Tuning an antibody against a CRM domain protein

The surface this antibody covered was a patch of helices and adjoining loops, where hydrophobic side chains lay among lysines and glutamates. It belonged to a CRM domain-containing protein from Desulfurococcaceae, and the sequence here may be just one domain of that protein.

The target: MRKKERKVGEVLSEPARVRLGKNGINENVLNEIKRHLDEEKIIKVKVLKSLIKMGYEVNQVAEEVASALNAEIIDVRGHTFTLRSKPKRS

The starting antibody Fv: VH: EVQLVESGGGLVQPGGSLRLSCAASGFTLSSYIMHWVRQAPGKGLEWVGAILASDGITNYADSVKGRFTISADTSKNTAYLQMNSLRAEDTAVYYCAREEKVGSVRYFDYWGQGTLVTVSS VL: DIQMTQSPSSLSASVGDRVTITCRASQVIMKYLAWYQQKPGKAPKLLIYAASSLQSGVPSRFSGSGSGTDFTLTISSLQPEDFATYYCQQDFLATFTFGQGTKVEIK

Predicted starting complex, target first:
């Protein structure tokens, strides 16, 4: 319990690894997010103001990216969201 | 009544330049994202780029990036497509279209009738 | 880019036929898909957005279905005014790509 809370809390306090801007979410961006999820299991993503000005809401973007990557949303705050990979069976 | 009217098409040599206009009526351009979509003769639709007219935020297809520039003059309720370094493969009918939205869903609810650009030596 | 592949490229049908056109995305795009109708010499016209929502003024014989990567436009009983080319278009997260089109011709 305590170890899991510290690990998640550490990721949530770190800068976002990936930024989503006016160019949207192309294949390269999705592949980068997927790579972080596969390697580190957790990734924080920032939604840039240009995308927000185009009318995209952070909660909706988080849901859409999570669905596209079959990932779990573990936090949404400000202009960021954090994804976690779903458990894998050996 | 919402209307979009493209103009400025014509014949131009390879390497040349041309500026298209999209005159909007029946709505305020600065409240919308406007798109350019082109169609080569006998071919399908290809997205070219977009502008958030209020802020000037633009996005472009890779095939035109660096050569085409989208702008808007909200006082004239008009969007523009400046095309430079034109190539034969840029030959198409150019449409402007208005983006409507429901949340994150985006679609083009009104289109102009298009203006033909022919790039030929 | 997200590639959109339509099937078939063309078809011939009679008035009254049920017509089905498919569109496949190269990656999951959820419901972010629109269908357009285009007649020769005319601009495209929106039929369906969000995969299955019918645009105002579009006849109810048009319907859309699908989610994820595979989508279908159906015309339940083809009418003379429905002979046209149909395009799907994805709108996933600020990207926009059209399928190559499906031409529906009179038999």
């Amino acid at each position: 319990m305590r170890k899991k809370e510290r690990k998640v809390g550490e990721v949530l306090s770190e800068p976002a690894r990936v930024r989503l801007g006016k160019n949207g979410i192309n294949e390269n961006v999705l592949n980068e997010i997927k790579r972080h999820l596969d390697e580190e299991k957790i990734i924080k993503v920032k939604v840039l103001k240009s995308l927000i000005k185009m009318g995209y809401e952070v909660n909706q973007v988080a849901e859409e990216v999570a669905s596209a990557l079959n990932a779990e949303i573990i936090d949404v705050r400000g202009h960021t969201f954090t994804l976690r990979s779903k458990p894998k069976r050996s | 009544e919402v209307q979009l009217v493209e103009s400025g098409g014509g014949l131009v040599q390879p390497g040349g330049s041309l500026r298209l206009s999209c005159a909007a009526s029946g709505f305020t351009l600065s409240s919308y994202i406007m798109h350019w979509v082109r169609q080569a003769p006998g071919k399908g639709l290809e997205w070219v780029g977009a502008i958030l007219a209020s802020d000037g935020i633009t996005n472009y297809a890779d095939s035109v990036k660096g050569r085409f520039t989208i702008s808007a003059d909200t006082s004239k309720n008009t969007a523009y497509l400046q095309m430079n370094s034109l190539r034969a493969e840029d030959t198409a009918v150019y449409y402007c279209a208005r983006e409507e939205k429901v949340g994150s869903v985006r679609y083009f609810d009104y289109w102009g009738q298009g203006t033909l650009v022919t790039v030929s030596s | 880019d997200i590639q959109m592949t339509q099937s078939p490229s063309s078809l011939s049908a009679s008035v009254g036929d049920r017509v089905t056109i498919t569109c496949r995305a190269s990656q999951v795009i959820m419901k972010y898909l629109a269908w357009y109708q285009q007649k020769p010499g005319k601009a495209p016209k929106l039929l369906i957005y969000a995969a299955s929502s019918l645009q105002s003024g579009v006849p109810s014989r048009f319907s859309g279905s699908g989610s994820g990567t595979d989508f279908t436009l159906t015309i339940s009983s083809l009418q003379p005014e429905d002979f046209a080319t149909y395009y799907c278009q994805q709108d996933f997260l600020a990207t926009f790509t059209f399928g190559q089109g499906t031409k529906v011709e009179i038999k």

Every structure and binding change below came from a model's predictions, not from measurement. Antibody residues are marked HC for the heavy chain or LC for the light chain, numbered sequentially along each, and unmarked residues are the target's. Each trial applied its swaps to the best design so far, called the template.

Trial 1 swapped HC Arg106 to Gln in CDR-H3. The arginine had hydrogen-bonded to the backbone of Met54 and Gly55 and rested against Tyr56. Computationally, the variant bound more favorably than the starting design, and it became the template. The glutamine stayed against Tyr56 and hydrogen-bonded to it, while HC Lys101 picked up the Gly55 backbone, which may have compensated for the arginine's departure.

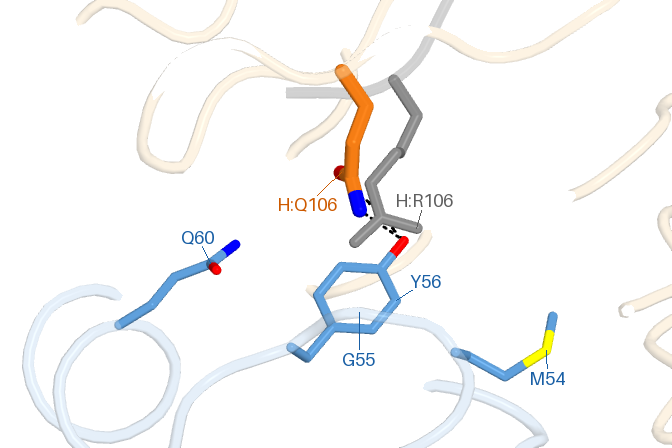
HC Arg106 to Gln near Met54, Gly55 and Tyr56, with the old side chain gray, the new one orange and the target's residues blue. In every panel, a dashed line is a polar contact in that particular model; some don't hold up in repeat predictions, and the text doesn't count them.

Trial 2 combined HC Ile57 to Leu with HC Gln106 to Tyr. The isoleucine, in CDR-H2, had lain against Lys22, Ser50, Lys53 and Met54, and the glutamine against Tyr56. With these swaps introduced, the model predicted far looser binding, so the template stayed. It could not place the antibody reliably. Altered branching or the bulky new ring might have spoiled the fit, but the two could not be separated.

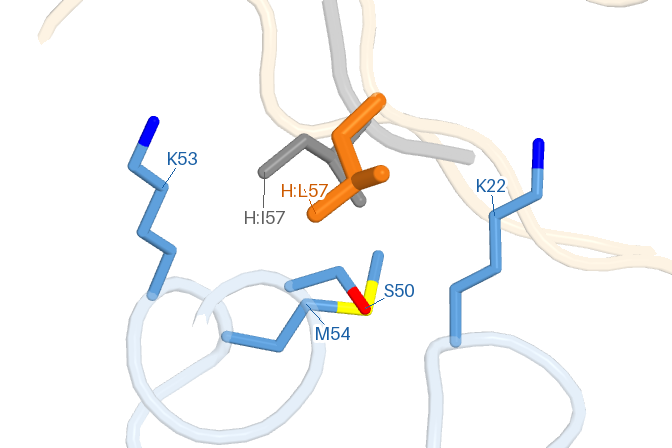
HC Ile57 to Leu beside Lys22, Ser50, Lys53 and Met54.

Trial 3 paired HC Asn59 to Ser with HC Gln106 to Arg. The asparagine, in CDR-H2, had hydrogen-bonded to the Lys22 backbone and touched Asn23, while the glutamine had engaged Tyr56. Against the template, the pair was predicted to make a better binder, and both swaps were kept. The arginine regained the Met54 and Gly55 backbone and also bonded to Tyr56, while the serine only grazed the target. This design outranked the starting one while differing only by HC Ser59, so that swap appeared useful, though the contacts did not show why.

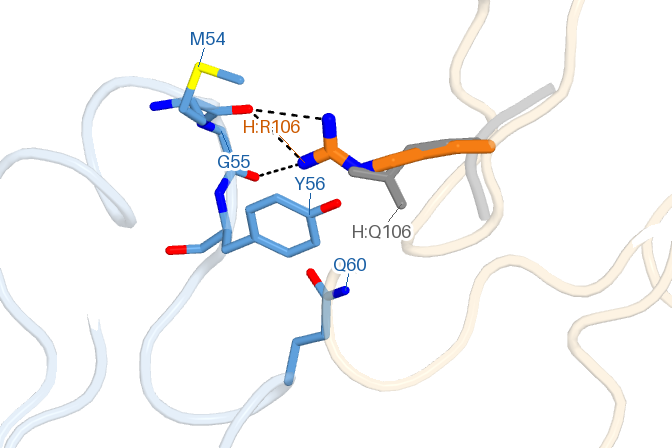
HC Gln106 to Arg beside Met54, Gly55 and Tyr56.

Trial 4 swapped HC Leu52 to Ile and LC Leu93 to Phe. HC Leu52, in CDR-H2, had touched Lys53 and Met54. LC Leu93, in CDR-L3, had nestled among Ile25, Leu30, Glu64 and Val65, with backbone hydrogen bonds to Ile25 and Glu64. Predicted binding deteriorated sharply, and the pair was dropped. No dependable arrangement of the complex emerged. A phenyl ring may have been too large for that niche, although the isoleucine could also have been responsible.

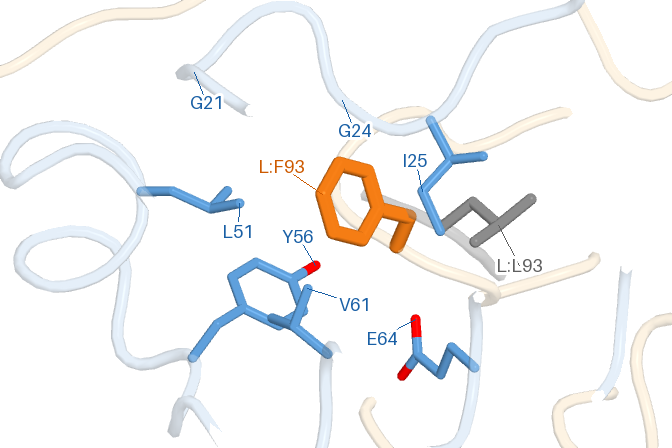
LC Leu93 to Phe near Ile25, Val61 and Glu64.

Trial 5 brought HC Ser104 to Asn and LC Lys31 to Asp. In the template the serine, in CDR-H3, touched only Gln60, and the lysine, in CDR-L1, had no stable contact. The model's call was improved binding, and this became the template. The asparagine lay against Tyr56 and Gln60 and hydrogen-bonded to Glu64, to the Glu57 backbone and, through its own backbone, to Gln60. An amide can both donate and accept hydrogen bonds, which plausibly suited this polar spot. The aspartate stayed clear of the target, but its contribution could not be excluded.

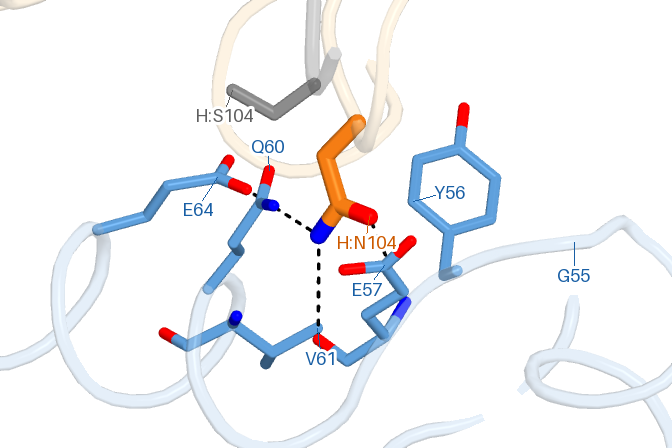
HC Ser104 to Asn among Tyr56, Glu57, Gln60 and Glu64.

Trial 6 swapped HC Ile57 to Asn and HC Asn104 to Lys, replacing the side chain that spanned Lys22, Ser50, Lys53 and Met54 and the amide linking Glu57, Gln60 and Glu64. Computationally, this variant bound less favorably than the template and was set aside. The lysine formed a salt bridge with Glu57 but lost the asparagine's hydrogen bonds. HC Asn57 touched only Met54, HC Leu52 lost its contacts, and the salt bridge from HC Asp55 to Lys53 broke. The new charge pair apparently could not repay those losses.

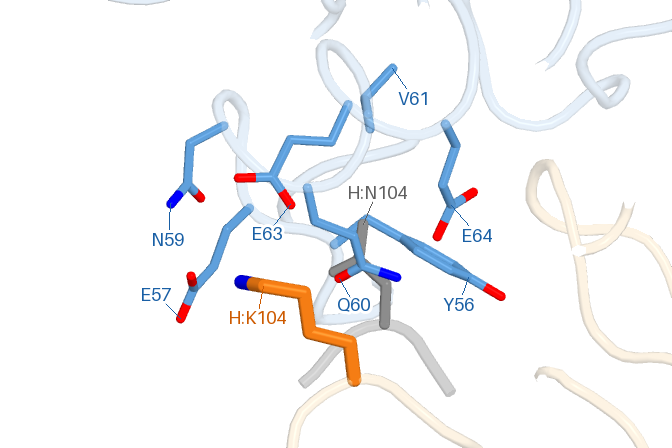
HC Asn104 to Lys near Glu57, Gln60 and Glu64.

Trial 7 combined HC Lys101 to Asp with LC Leu93 to Gly. The lysine, in CDR-H3, had merely brushed Met54 and Gly55, whereas the leucine filled the niche by Ile25, Leu30 and Val65. Introducing both gave far looser predicted binding, and neither was kept. The model found no trustworthy placement. Glycine would empty the niche and loosen the backbone, though reversing a charge near the target's glutamates might also have hurt.

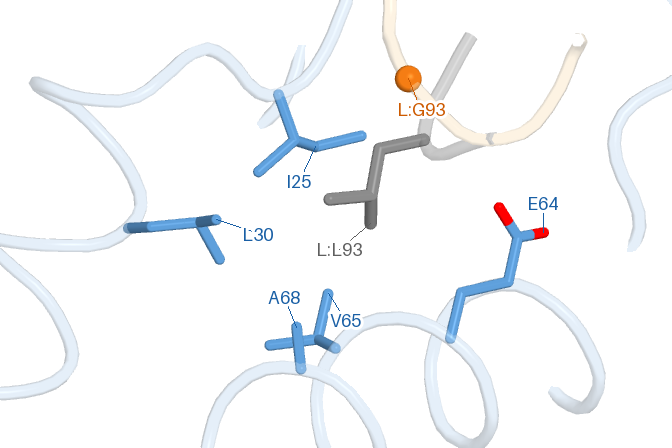
LC Leu93 to Gly, laid onto the template's pose, with Ile25, Leu30, Glu64 and Val65.

Trial 8 swapped HC Ile33 to Tyr in CDR-H1, where the isoleucine had rested on Met54. This was predicted to leave a much poorer binder, so the template stood. The tyrosine still touched Met54, but both HC Leu52 and HC Asp55 lost hold of Lys53. The larger ring probably disturbed the seating of neighboring CDR-H2.

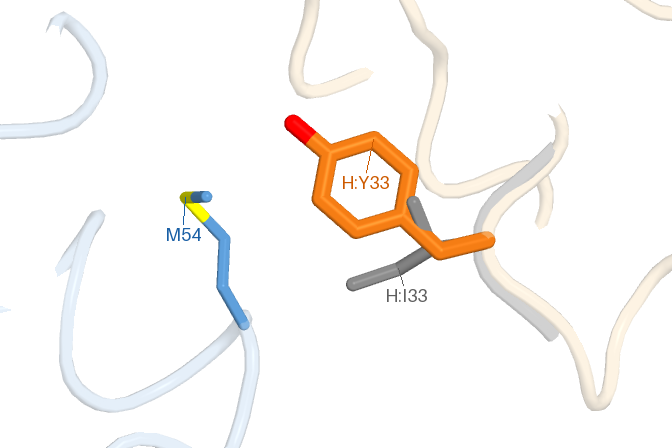
HC Ile33 to Tyr beside Met54.

Trial 9 paired HC Ile57 to Trp with HC Asn104 to Ser. The isoleucine had covered Lys22, Ser50, Lys53 and Met54, and the asparagine had bonded to Glu57, Gln60 and Glu64. Modelled binding deteriorated greatly, and the variant was discarded. Its position on the target was too uncertain to read contacts from. Serine had been accommodated in earlier templates, making tryptophan's bulk the likelier cause, though it was not tested alone.

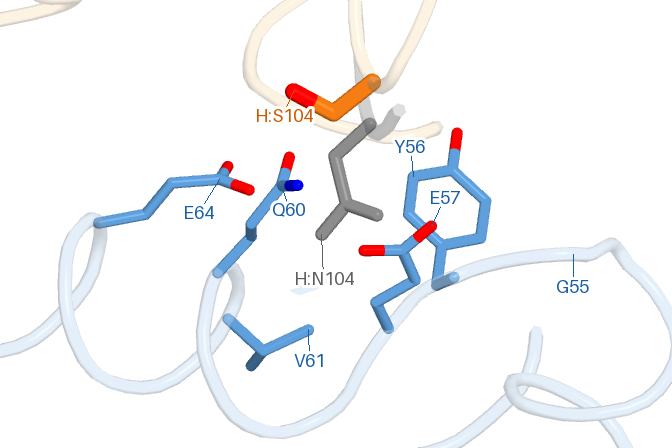
HC Asn104 to Ser, laid onto the template's pose, with Tyr56, Glu57, Gln60 and Glu64.

Trial 10 swapped HC Arg106 to Gln on the current template, where the arginine held the Met54 and Gly55 backbone and touched Tyr56. The computed verdict was much weaker binding, so arginine stayed. As in trial 1, the glutamine bonded to Tyr56 and HC Lys101 reached Gly55. This time, however, HC Asn104 lost Tyr56 and the Glu57 backbone, and HC Leu52 lost Met54. The swap's value evidently depended on its surroundings, perhaps because arginine helped position the loop for HC Asn104.

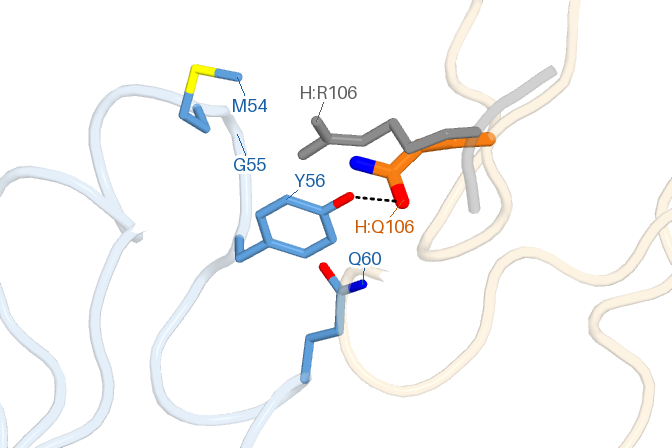
HC Arg106 to Gln near Met54, Gly55, Tyr56 and Gln60.

Trial 11 swapped HC Leu52 to Pro and LC Tyr32 to Val. The leucine had touched Lys53 and Met54, and the tyrosine, in CDR-L1, had leaned on Glu64 and hydrogen-bonded to it. Computationally, the variant bound far less favorably, and it went no further. Proline kept only Met54, valine scarcely reached Glu64, and the HC Asp55 salt bridge to Lys53 became a simple contact. Weakened holds on both helices probably contributed.

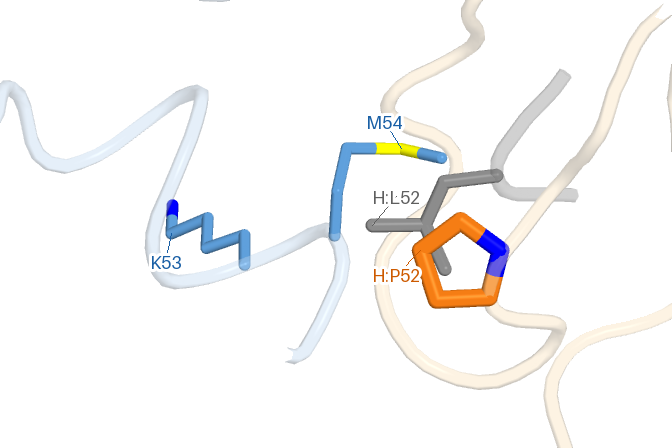
HC Leu52 to Pro beside Lys53 and Met54.

Trial 12 combined HC Thr58 to Ile with LC Ala94 to Gly. The threonine, in CDR-H2, had bonded to Lys22 through its backbone, and the alanine, in CDR-L3, had sat against Tyr56. With both in place the model expected looser binding, and the template remained. Isoleucine preserved the backbone bond, but glycine hardly touched Tyr56, and LC Leu93 lost its backbone bond to Glu64. The missing methyl group and added flexibility were plausible causes, although neither swap was isolated.

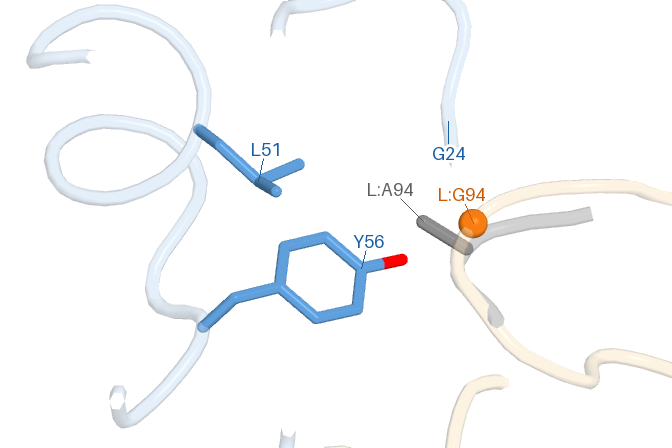
LC Ala94 to Gly near Gly24, Leu51 and Tyr56.

Trial 13 swapped LC Tyr32 to Trp, replacing the ring that touched and hydrogen-bonded to Glu64. Against the template, this was predicted to make a far poorer binder, and it was dropped. Tryptophan kept both interactions, yet HC Asn104 lost Tyr56 and its backbone-mediated bonds with Glu57 and Gln60. The wider ring may have nudged CDR-H3 out of place.

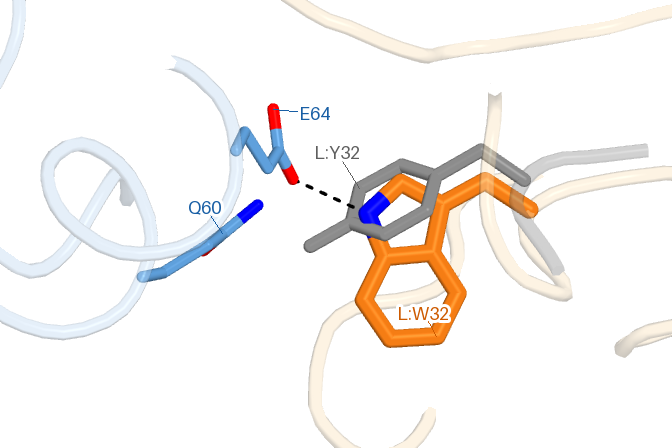
LC Tyr32 to Trp beside Gln60 and Glu64.

Trial 14 paired HC Gly103 to Tyr with LC Leu93 to Gly. The CDR-H3 glycine had skimmed Gly55, Glu57 and Gln60, while the leucine occupied its niche by Ile25 and Val65. Predicted binding deteriorated steeply, leaving the template unchanged. The model could not settle on a bound pose. The parallel with trial 7 pointed toward the missing leucine, although tyrosine might also have crowded CDR-H3.

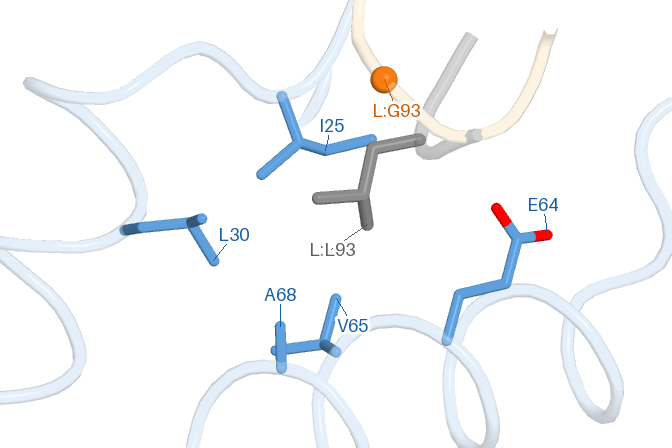
LC Leu93 to Gly, overlaid on the template's pose, among Ile25, Leu30, Glu64 and Val65.

Trial 15 swapped LC Thr95 to Phe in CDR-L3, where the threonine had lightly brushed Gly24 and Ile25. The model called binding weaker, and the swap was not kept. The ring settled against Gly24, Ile25 and Asn26, but HC Asn104 lost the same contacts as in trial 13. Extra packing here seemingly cost more across the interface than it gained.

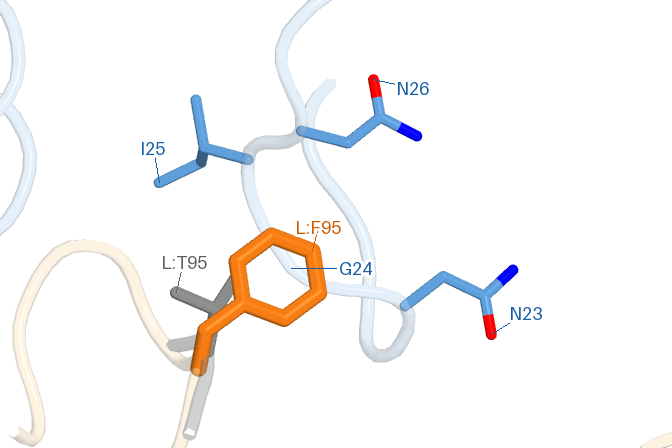
LC Thr95 to Phe beside Gly24, Ile25 and Asn26.

The best design overall came from trial 5, carrying HC Asn59 to Ser, HC Ser104 to Asn and LC Lys31 to Asp. Its interface was modelled with confidence, and it was predicted to bind far better than the starting antibody.

Its sequence: VH: EVQLVESGGGLVQPGGSLRLSCAASGFTLSSYIMHWVRQAPGKGLEWVGAILASDGITSYADSVKGRFTISADTSKNTAYLQMNSLRAEDTAVYYCAREEKVGNVRYFDYWGQGTLVTVSS VL: DIQMTQSPSSLSASVGDRVTITCRASQVIMDYLAWYQQKPGKAPKLLIYAASSLQSGVPSRFSGSGSGTDFTLTISSLQPEDFATYYCQQDFLATFTFGQGTKVEIK

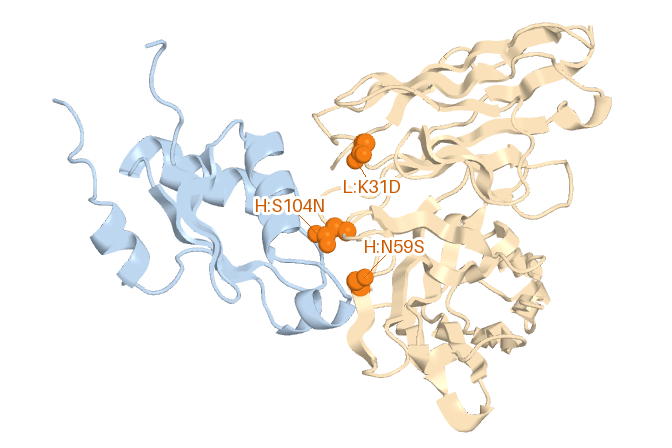
The whole final complex, with the target pale blue, the antibody pale orange and the side chains that differ from the start as orange spheres.

Around Lys53 and Met54, the predictions favored aliphatic side chains at HC Ile33, HC Leu52 and HC Ile57, with the acidic HC Asp55 paired to Lys53 and a small HC Ser59 nearby. From Gly55 to Glu64 they favored hydrogen-bonding partners: the amide of HC Asn104, accompanied by HC Arg106, and the phenol of LC Tyr32. They also favored keeping LC Leu93 in the niche by Ile25, Leu30 and Val65, and LC Ala94 against Tyr56, though those positions were only changed in paired swaps. What they disfavored was larger aromatic rings at HC 33, LC 32 and LC 95, variants with glycine in place of the CDR-L3 packing residues, and new contacts gained at the expense of the Lys53 salt bridge or the network around HC Asn104.